# Nanobody design against Immunity protein 35 domain-containing protein

The target was the Immunity protein 35 domain-containing protein from Burkholderiales.

Target sequence: MTTQHTADEAVQAYLRRLEQAMDNFGSALPVNANRPPHQLAITSIDEHDFGWVYFYDSAEYVKTGDFLHSLAGNAPVIVDRTTCKLYSCGTAHPVEYYVEEFRKGVRRPL

Starting nanobody, numbered sequentially along the chain: QVQLQESGGGLVQAGGSLRLSCAASGSVSSNNRMGWYRQAPGKQREFVAISLVWEDLDAGSVKGRFTISRDNAKNTVYLQMNSLEPEDTAVYYCNVTVGRTRYWGQGTQVTVSA

Computed backbone of the complex, before any changes:
Amino acid sequence: MTTQHTADEAVQAYLRRLEQAMDNFGSALPVNANRPPHQLAITSIDEHDFGWVYFYDSAEYVKTGDFLHSLAGNAPVIVDRTTCKLYSCGTAHPVEYYVEEFRKGVRRPL
Amino acid sequence: QVQLQESGGGLVQAGGSLRLSCAASGSVSSNNRMGWYRQAPGKQREFVAISLVWEDLDAGSVKGRFTISRDNAKNTVYLQMNSLEPEDTAVYYCNVTVGRTRYWGQGTQVTVSA
């Protein structure tokens, strides 16, 4: 059984990979050359019987509330308590919709 | 439902110290980001210090002078403010994030006299 500490570490590792992907894409564009590196921070964690739902956002959006710093399509991450596999939620529906899809086995792991 | 209660503001001379407190009630735990923001008259609200789930962040303008800390048993976040200067005069607001929702306190006034 996965502990929250192990789940936290798994999500942090995932967020660091997202940061690198975003920085590589953003720094290649001239308009983005002077942007600060992206930093993602866990902002809230909901515990469920199946595991956890992790919410995150950019550190700049957390600091400023400026939508320009908000991630387009930042999807919460579900962690399965039994396998420690991570599942991305979408952004088009409330998080409860994606939790239900996860419970039904419809979503694929990241 | 989340409620935040701030305290500890007041009048202090430059060079002095204050400690702000913000107690959270309702569905708040160590799993929820809490932070301090401030707004001076005629200026936009700015972040001061944030206790994230895994790390703390502070504004460069207050680095080394202000320290955020947290007592999870009391669901309370603190802001220790040292070496205060007149430009630190502002209303200080506490904030918490639960899920995607941000909750704000009513604010506490800090006034630093020369």

All structures and binding outcomes described here came from computation, and none was measured in an experiment.

## CDR1, CDR2 and the target's first helix

The first design carried W54P in CDR2, where the tryptophan had rested against target D8 and Q12. It came out far behind the starting nanobody in the prediction, with no reliable bound pose. Proline may have distorted the loop or been too short to cover the helix.

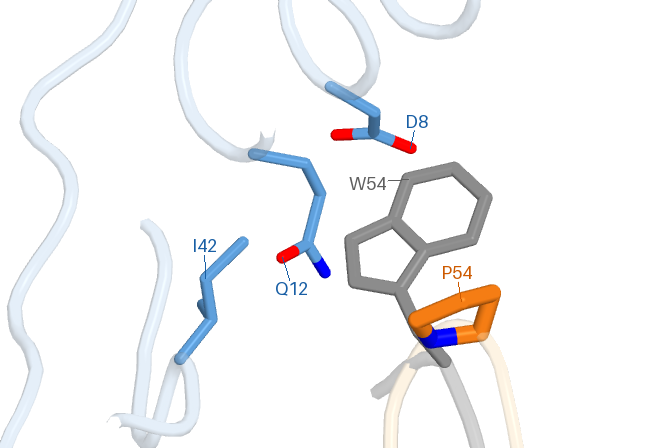
Binder mutation W54P beside target D8, Q12 and I42, with the old side chain in gray, the new one in orange and target residues in blue. The close-ups each come from a single predicted structure, whose polar contacts are dashed; the text counts only contacts that most of the models share.

Next came N32Y+W54Q+L57V+V98E. Besides W54 on the helix, this replaced N32, which had hydrogen-bonded to target S44, and L57 and V98, which had only grazed target K63 and S44, respectively. Computed binding went down sharply. The binder could not be placed with confidence, and no single mutation could be blamed.

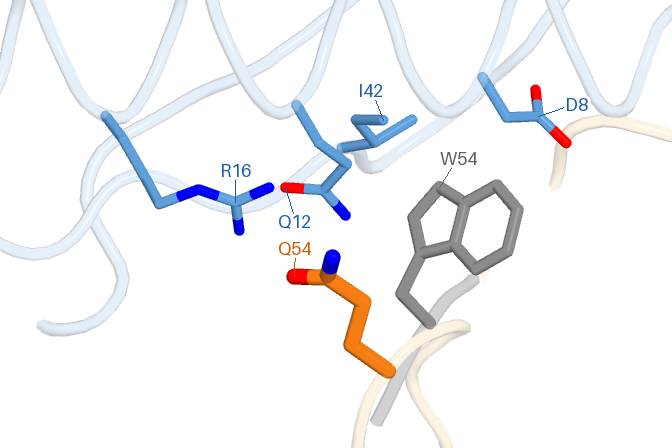
W54Q laid onto the earlier pose, with target D8, Q12, R16 and I42.

N31S shortened a CDR1 residue that had hydrogen-bonded to target Q4, lain against target I45 and paired with its backbone. The design was predicted to bind far worse than the start and had no dependable pose. Serine can form the same backbone bond, so its shorter reach was the likelier problem.

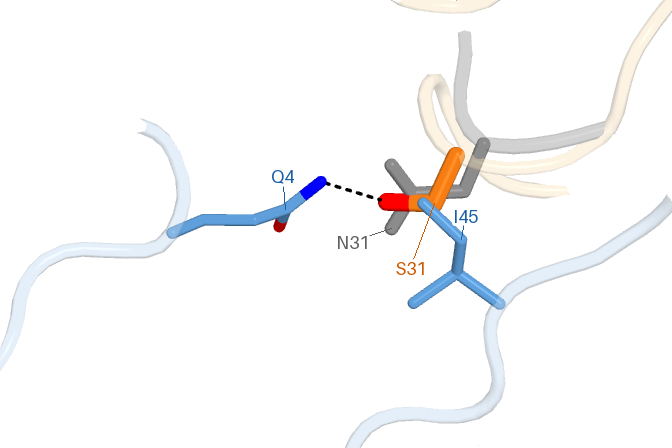
N31S with target Q4 and I45.

N31A cut the same side chain, beside target Q4 and I45, back to a methyl group. Computed binding again fell steeply, leaving the complex uncertain. Together, the two small replacements suggested that this position needed side-chain contact as well as backbone pairing.

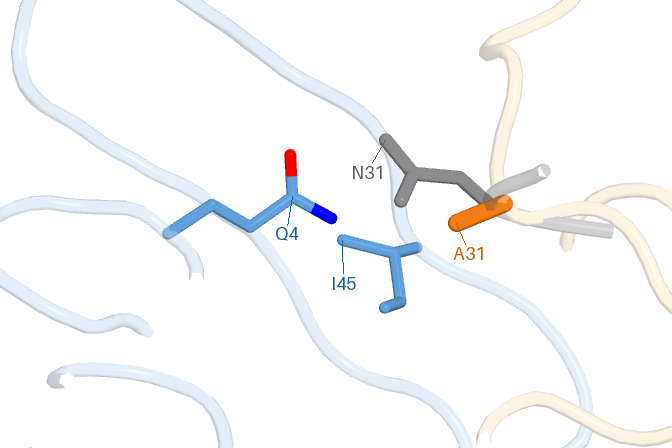
N31A with target Q4 and I45.

## The CDR loops along the target's sheet

In CDR3, R100H replaced an arginine that had lain across target F55 and P76 and hydrogen-bonded to the backbone of target N74. It came out behind the start in the prediction. Histidine still touched F55 and P76 but lacked the hydrogen bond, perhaps because it could not reach as far.

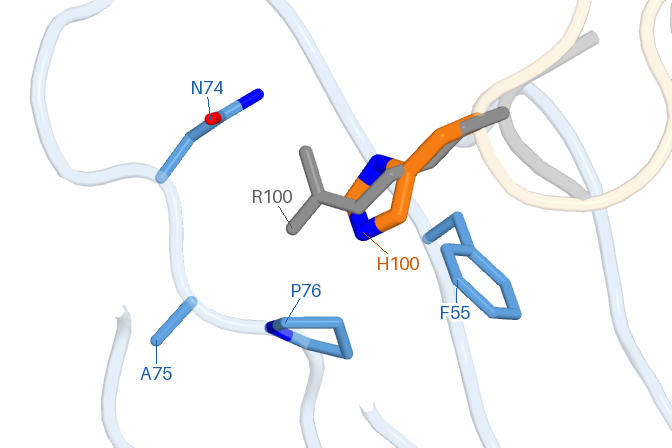
R100H with target F55, N74, A75 and P76.

N31D+R33Y+V53I+R100S altered all three loops. N31 and R100 had made the contacts just described, while V53 had leaned on target I42. R33 had paired backbones with target T43 and touched both that residue and target V62. The prediction put this design far behind, so the start remained the running best. Without a credible pose, the contacts offered no explanation.

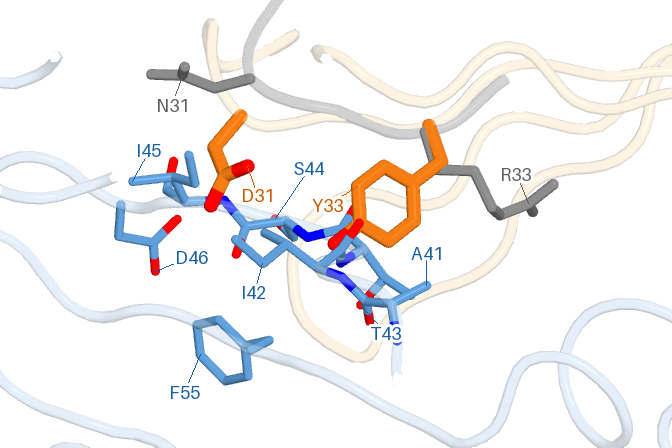
N31D+R33Y laid onto the earlier pose, with target A41 through D46 and F55.

N31R+R33G+V53P+G99R revisited the residues facing target Q4, I42, T43, I45 and V62, and also replaced G99, whose backbone had hydrogen-bonded to target S44. Computed binding went up, and all four mutations entered the running best.

R31 lay along target Q4 and I45, without the hydrogen bond to Q4, and both R31 and G33 kept their backbone pairing with the target strand. P53 spread over target I42, T43 and I45. R99 retained the bond to S44 while adding contact with target F55 and a salt bridge to target D46. Elsewhere, binder L52 met target T43, and binder R102 lost its hydrogen bond to the backbone of target Y61. Broader strand coverage and the new charge pair plausibly helped, although no mutation was isolated.

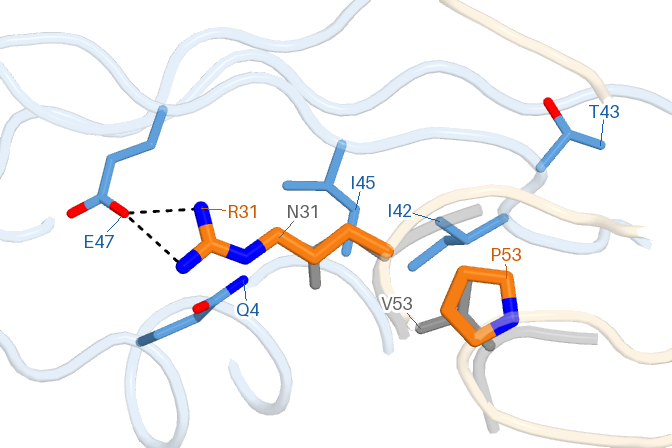
N31R+V53P with target Q4, I42, T43, I45 and E47.

The following design added N32I+L52E+V98I+R102S. N32 had supplied a hydrogen bond to target S44 and L52 had covered target T43, whereas V98 and R102 had merely brushed target S44 and V62, respectively. It was predicted to bind much worse than the running best, and no trustworthy pose emerged. Losing the N32 amide or placing a charge against T43 could have been responsible, but the effects were inseparable.

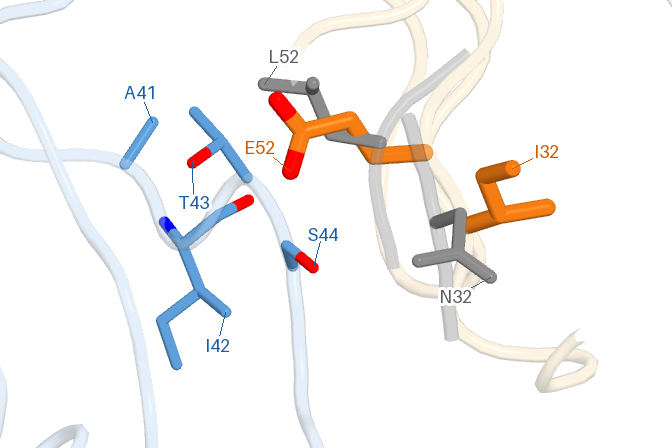
N32I+L52E laid onto the earlier pose, with target A41, I42, T43 and S44.

T97I changed a CDR3 residue that by then made only faint contact with target T43 and S44. This design came out ahead in the prediction and became the running best. I97 sat against T43. Isoleucine keeps threonine's branched shape but has an ethyl group in place of the hydroxyl, which probably filled the space better.

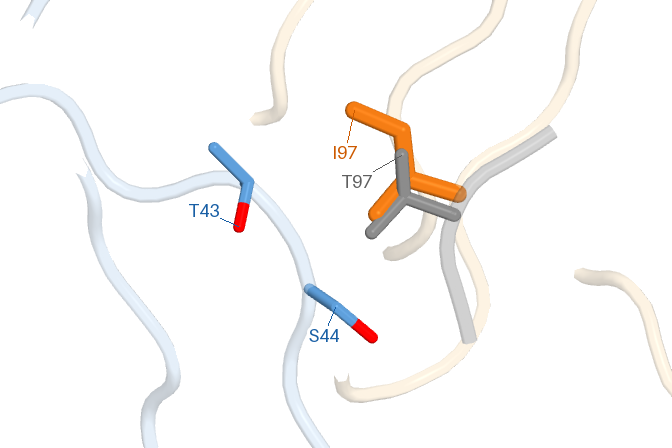
T97I with target T43 and S44.

One position along, V98L enlarged a side chain that had hardly reached target S44. Computed binding stayed about level, and the mutation was not kept. Leucine made equally little contact, suggesting that this side chain contributed little to the interface.

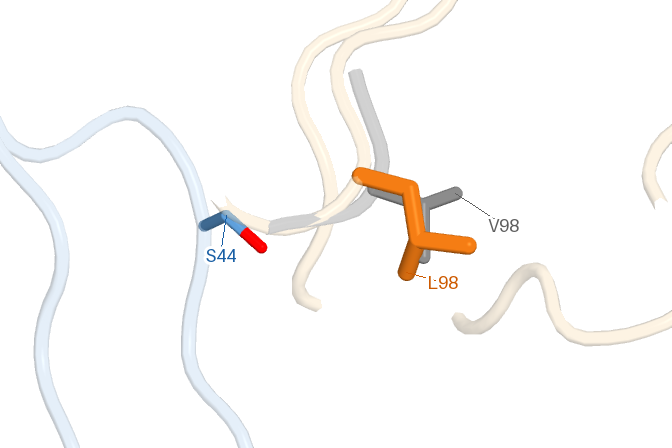
V98L with target S44.

R31Q+P53G+D58Y+R102N followed. In the running best, R31 had by now added a salt bridge with target D8 to its Q4 and I45 contacts, and P53 covered target I42, T43 and I45. D58 and R102 had only skimmed target K63 and V62, respectively. Predicted binding dropped a long way, with no well-defined complex. Removal of the R31 charge or the rigid proline ring was a plausible cause, though neither was tested alone.

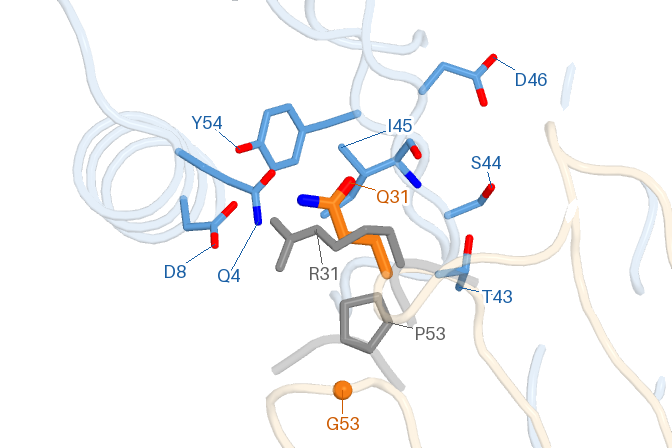
R31Q+P53G laid onto the earlier pose, with target Q4, D8, T43 through D46 and Y54.

## The target's helices around D8 and V62

W54L replaced the tryptophan that lay on target D8 and Q12 and, at this stage, also hydrogen-bonded to D8. The design was predicted to bind better, and L54 was carried forward. Leucine touched both residues without the hydrogen bond, so neither that bond nor the aromatic ring appeared necessary. A medium-sized nonpolar side chain may have fitted the helix more easily, while avoiding the backbone restriction of proline.

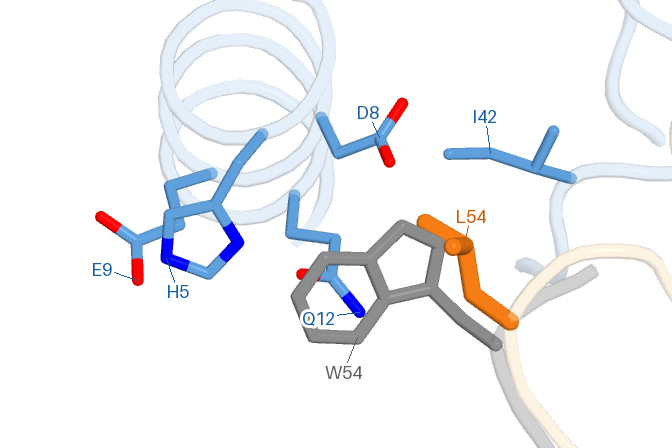
W54L with target H5, D8, E9, Q12 and I42.

G33Y put a large ring where glycine had simply paired with the backbone of target T43. Computed binding went down, and G33 stayed. Tyrosine preserved the pairing, touched target T43 and V62, and hydrogen-bonded to the V62 backbone. Binder Y37, R100 and R102 also gained bonds to the target backbone. However, binder L52 lost contact with target T43, as did binder L57 with target A59. The ring may have displaced CDR2 at a cost that the added hydrogen bonds did not repay.

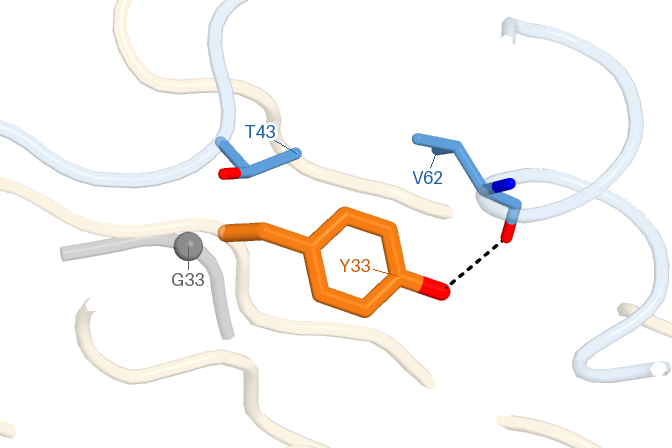
G33Y with target T43 and V62.

## The target's surface around T43, D46 and F55

R100W exchanged the arginine on target F55 and P76, whose hydrogen bond now went to the backbone of target G90. The prediction was essentially unchanged, so the running best kept R100. Tryptophan lost that bond but lay against target F55, N74 and P76. Its broad ring may have compensated in a way that the smaller histidine had not.

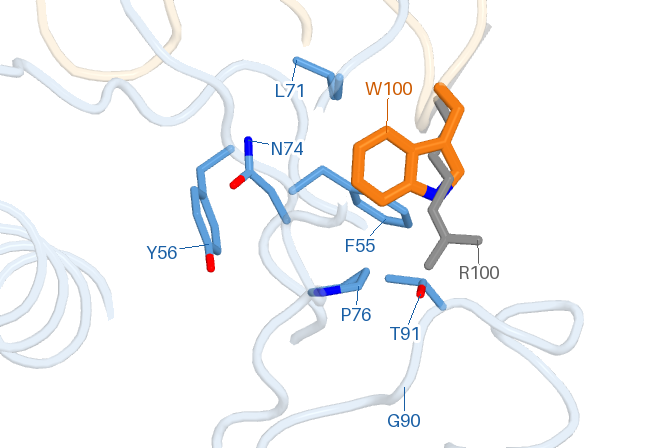
R100W with target F55, Y56, L71, N74, P76, G90 and T91.

L52D introduced an acid where leucine had rested on target T43. It came out far behind the running best in the prediction and yielded no convincing pose. A short carboxylate is costly to remove from water and was probably a poor substitute for nonpolar contact. This was consistent with the earlier design containing L52E.

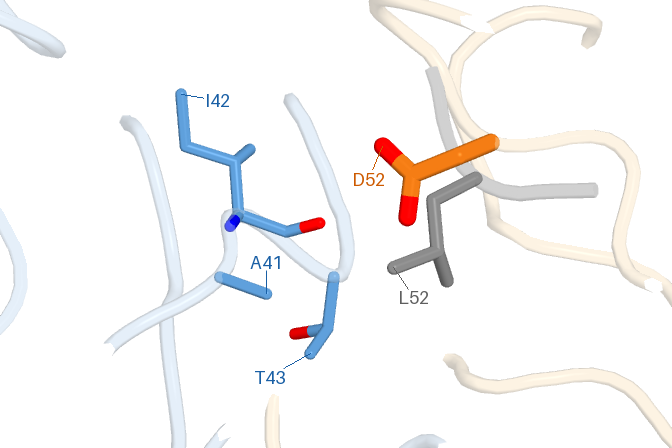
L52D with target A41, I42 and T43.

R31Y+L57F+R99K+R102D spanned the interface. R31 had engaged target Q4, D8 and I45, and L57 had touched target A59 and K63. R99 had formed salt bridges with target D46 and E96, and R102 had hydrogen-bonded to the backbone of target V62. Computed binding went down by a large margin, and none of the mutations was kept.

K99 preserved the arginine's contacts, F57 additionally reached target A41, and D102 bonded to target Y61 instead of V62. Y31 stayed against Q4 and I45 and hydrogen-bonded to Q4, but the D8 salt bridge was gone. Binder N32 also lost its bond to target S44, and binder L52 its contact with target T43. These losses may have outweighed the gains, though no individual mutation could be held responsible.

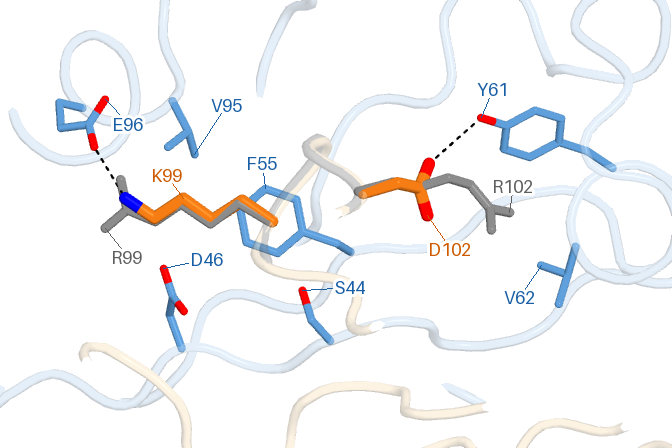
R99K+R102D with target S44, D46, F55, Y61, V62, V95 and E96.

R99Y removed the positive charge paired with target D46 and E96, at a residue that also contacted target S44 and F55. The design was predicted to bind worse than the running best. Tyrosine kept the S44 and F55 contacts and hydrogen-bonded to D46, but the salt bridges disappeared, along with the contact between binder L52 and target T43. This acidic patch appeared to prefer a cation to a neutral hydroxyl.

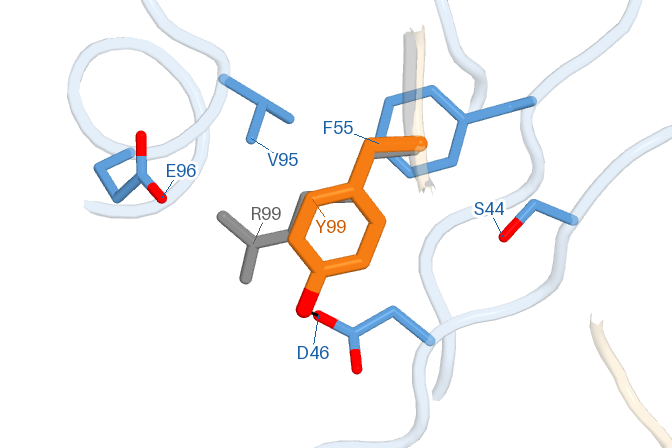
R99Y with target S44, D46, F55, V95 and E96.

## The interface as a whole

The best design overall was N31R+R33G+V53P+W54L+T97I+G99R. It was predicted to bind far better than the start, with a confidently modelled interface.

Final sequence: QVQLQESGGGLVQAGGSLRLSCAASGSVSSRNGMGWYRQAPGKQREFVAISLPLEDLDAGSVKGRFTISRDNAKNTVYLQMNSLEPEDTAVYYCNVIVRRTRYWGQGTQVTVSA

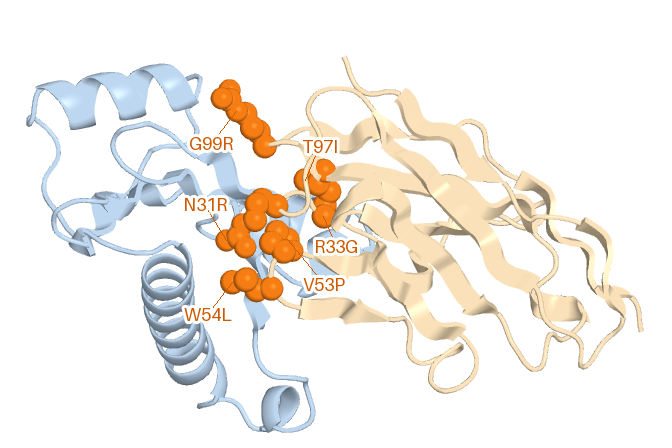
The final complex, with the target in pale blue, the binder in pale orange and side chains that differ from the start as orange spheres.

The predictions favored a binder built along the target strand from T43 to D46, with backbone bonds from binder positions 31, 33 and 99 and a hydrogen bond from N32 to target S44. Long, positive side chains flanked this core, R31 reaching target D8 and R99 reaching target D46 and E96. Nonpolar L52, P53 and I97 clustered around target T43, beside a glycine at 33, while L54 suited target D8 and Q12. R31, G33, P53 and R99 arrived together, so their individual shares of the gain remained uncertain. At binder position 100, either arginine or tryptophan served over target F55 and P76. Binder Y37, F47, I50, L57 and R102 supported the target helix bearing A59, V62 and K63.

The predictions disfavored small side chains at binder position 31, an acid at 52, proline at 54, tyrosine at 33 or 99, and histidine at 100. Extra hydrogen bonds brought no predicted benefit when they came with a loss of CDR2 contact around target T43.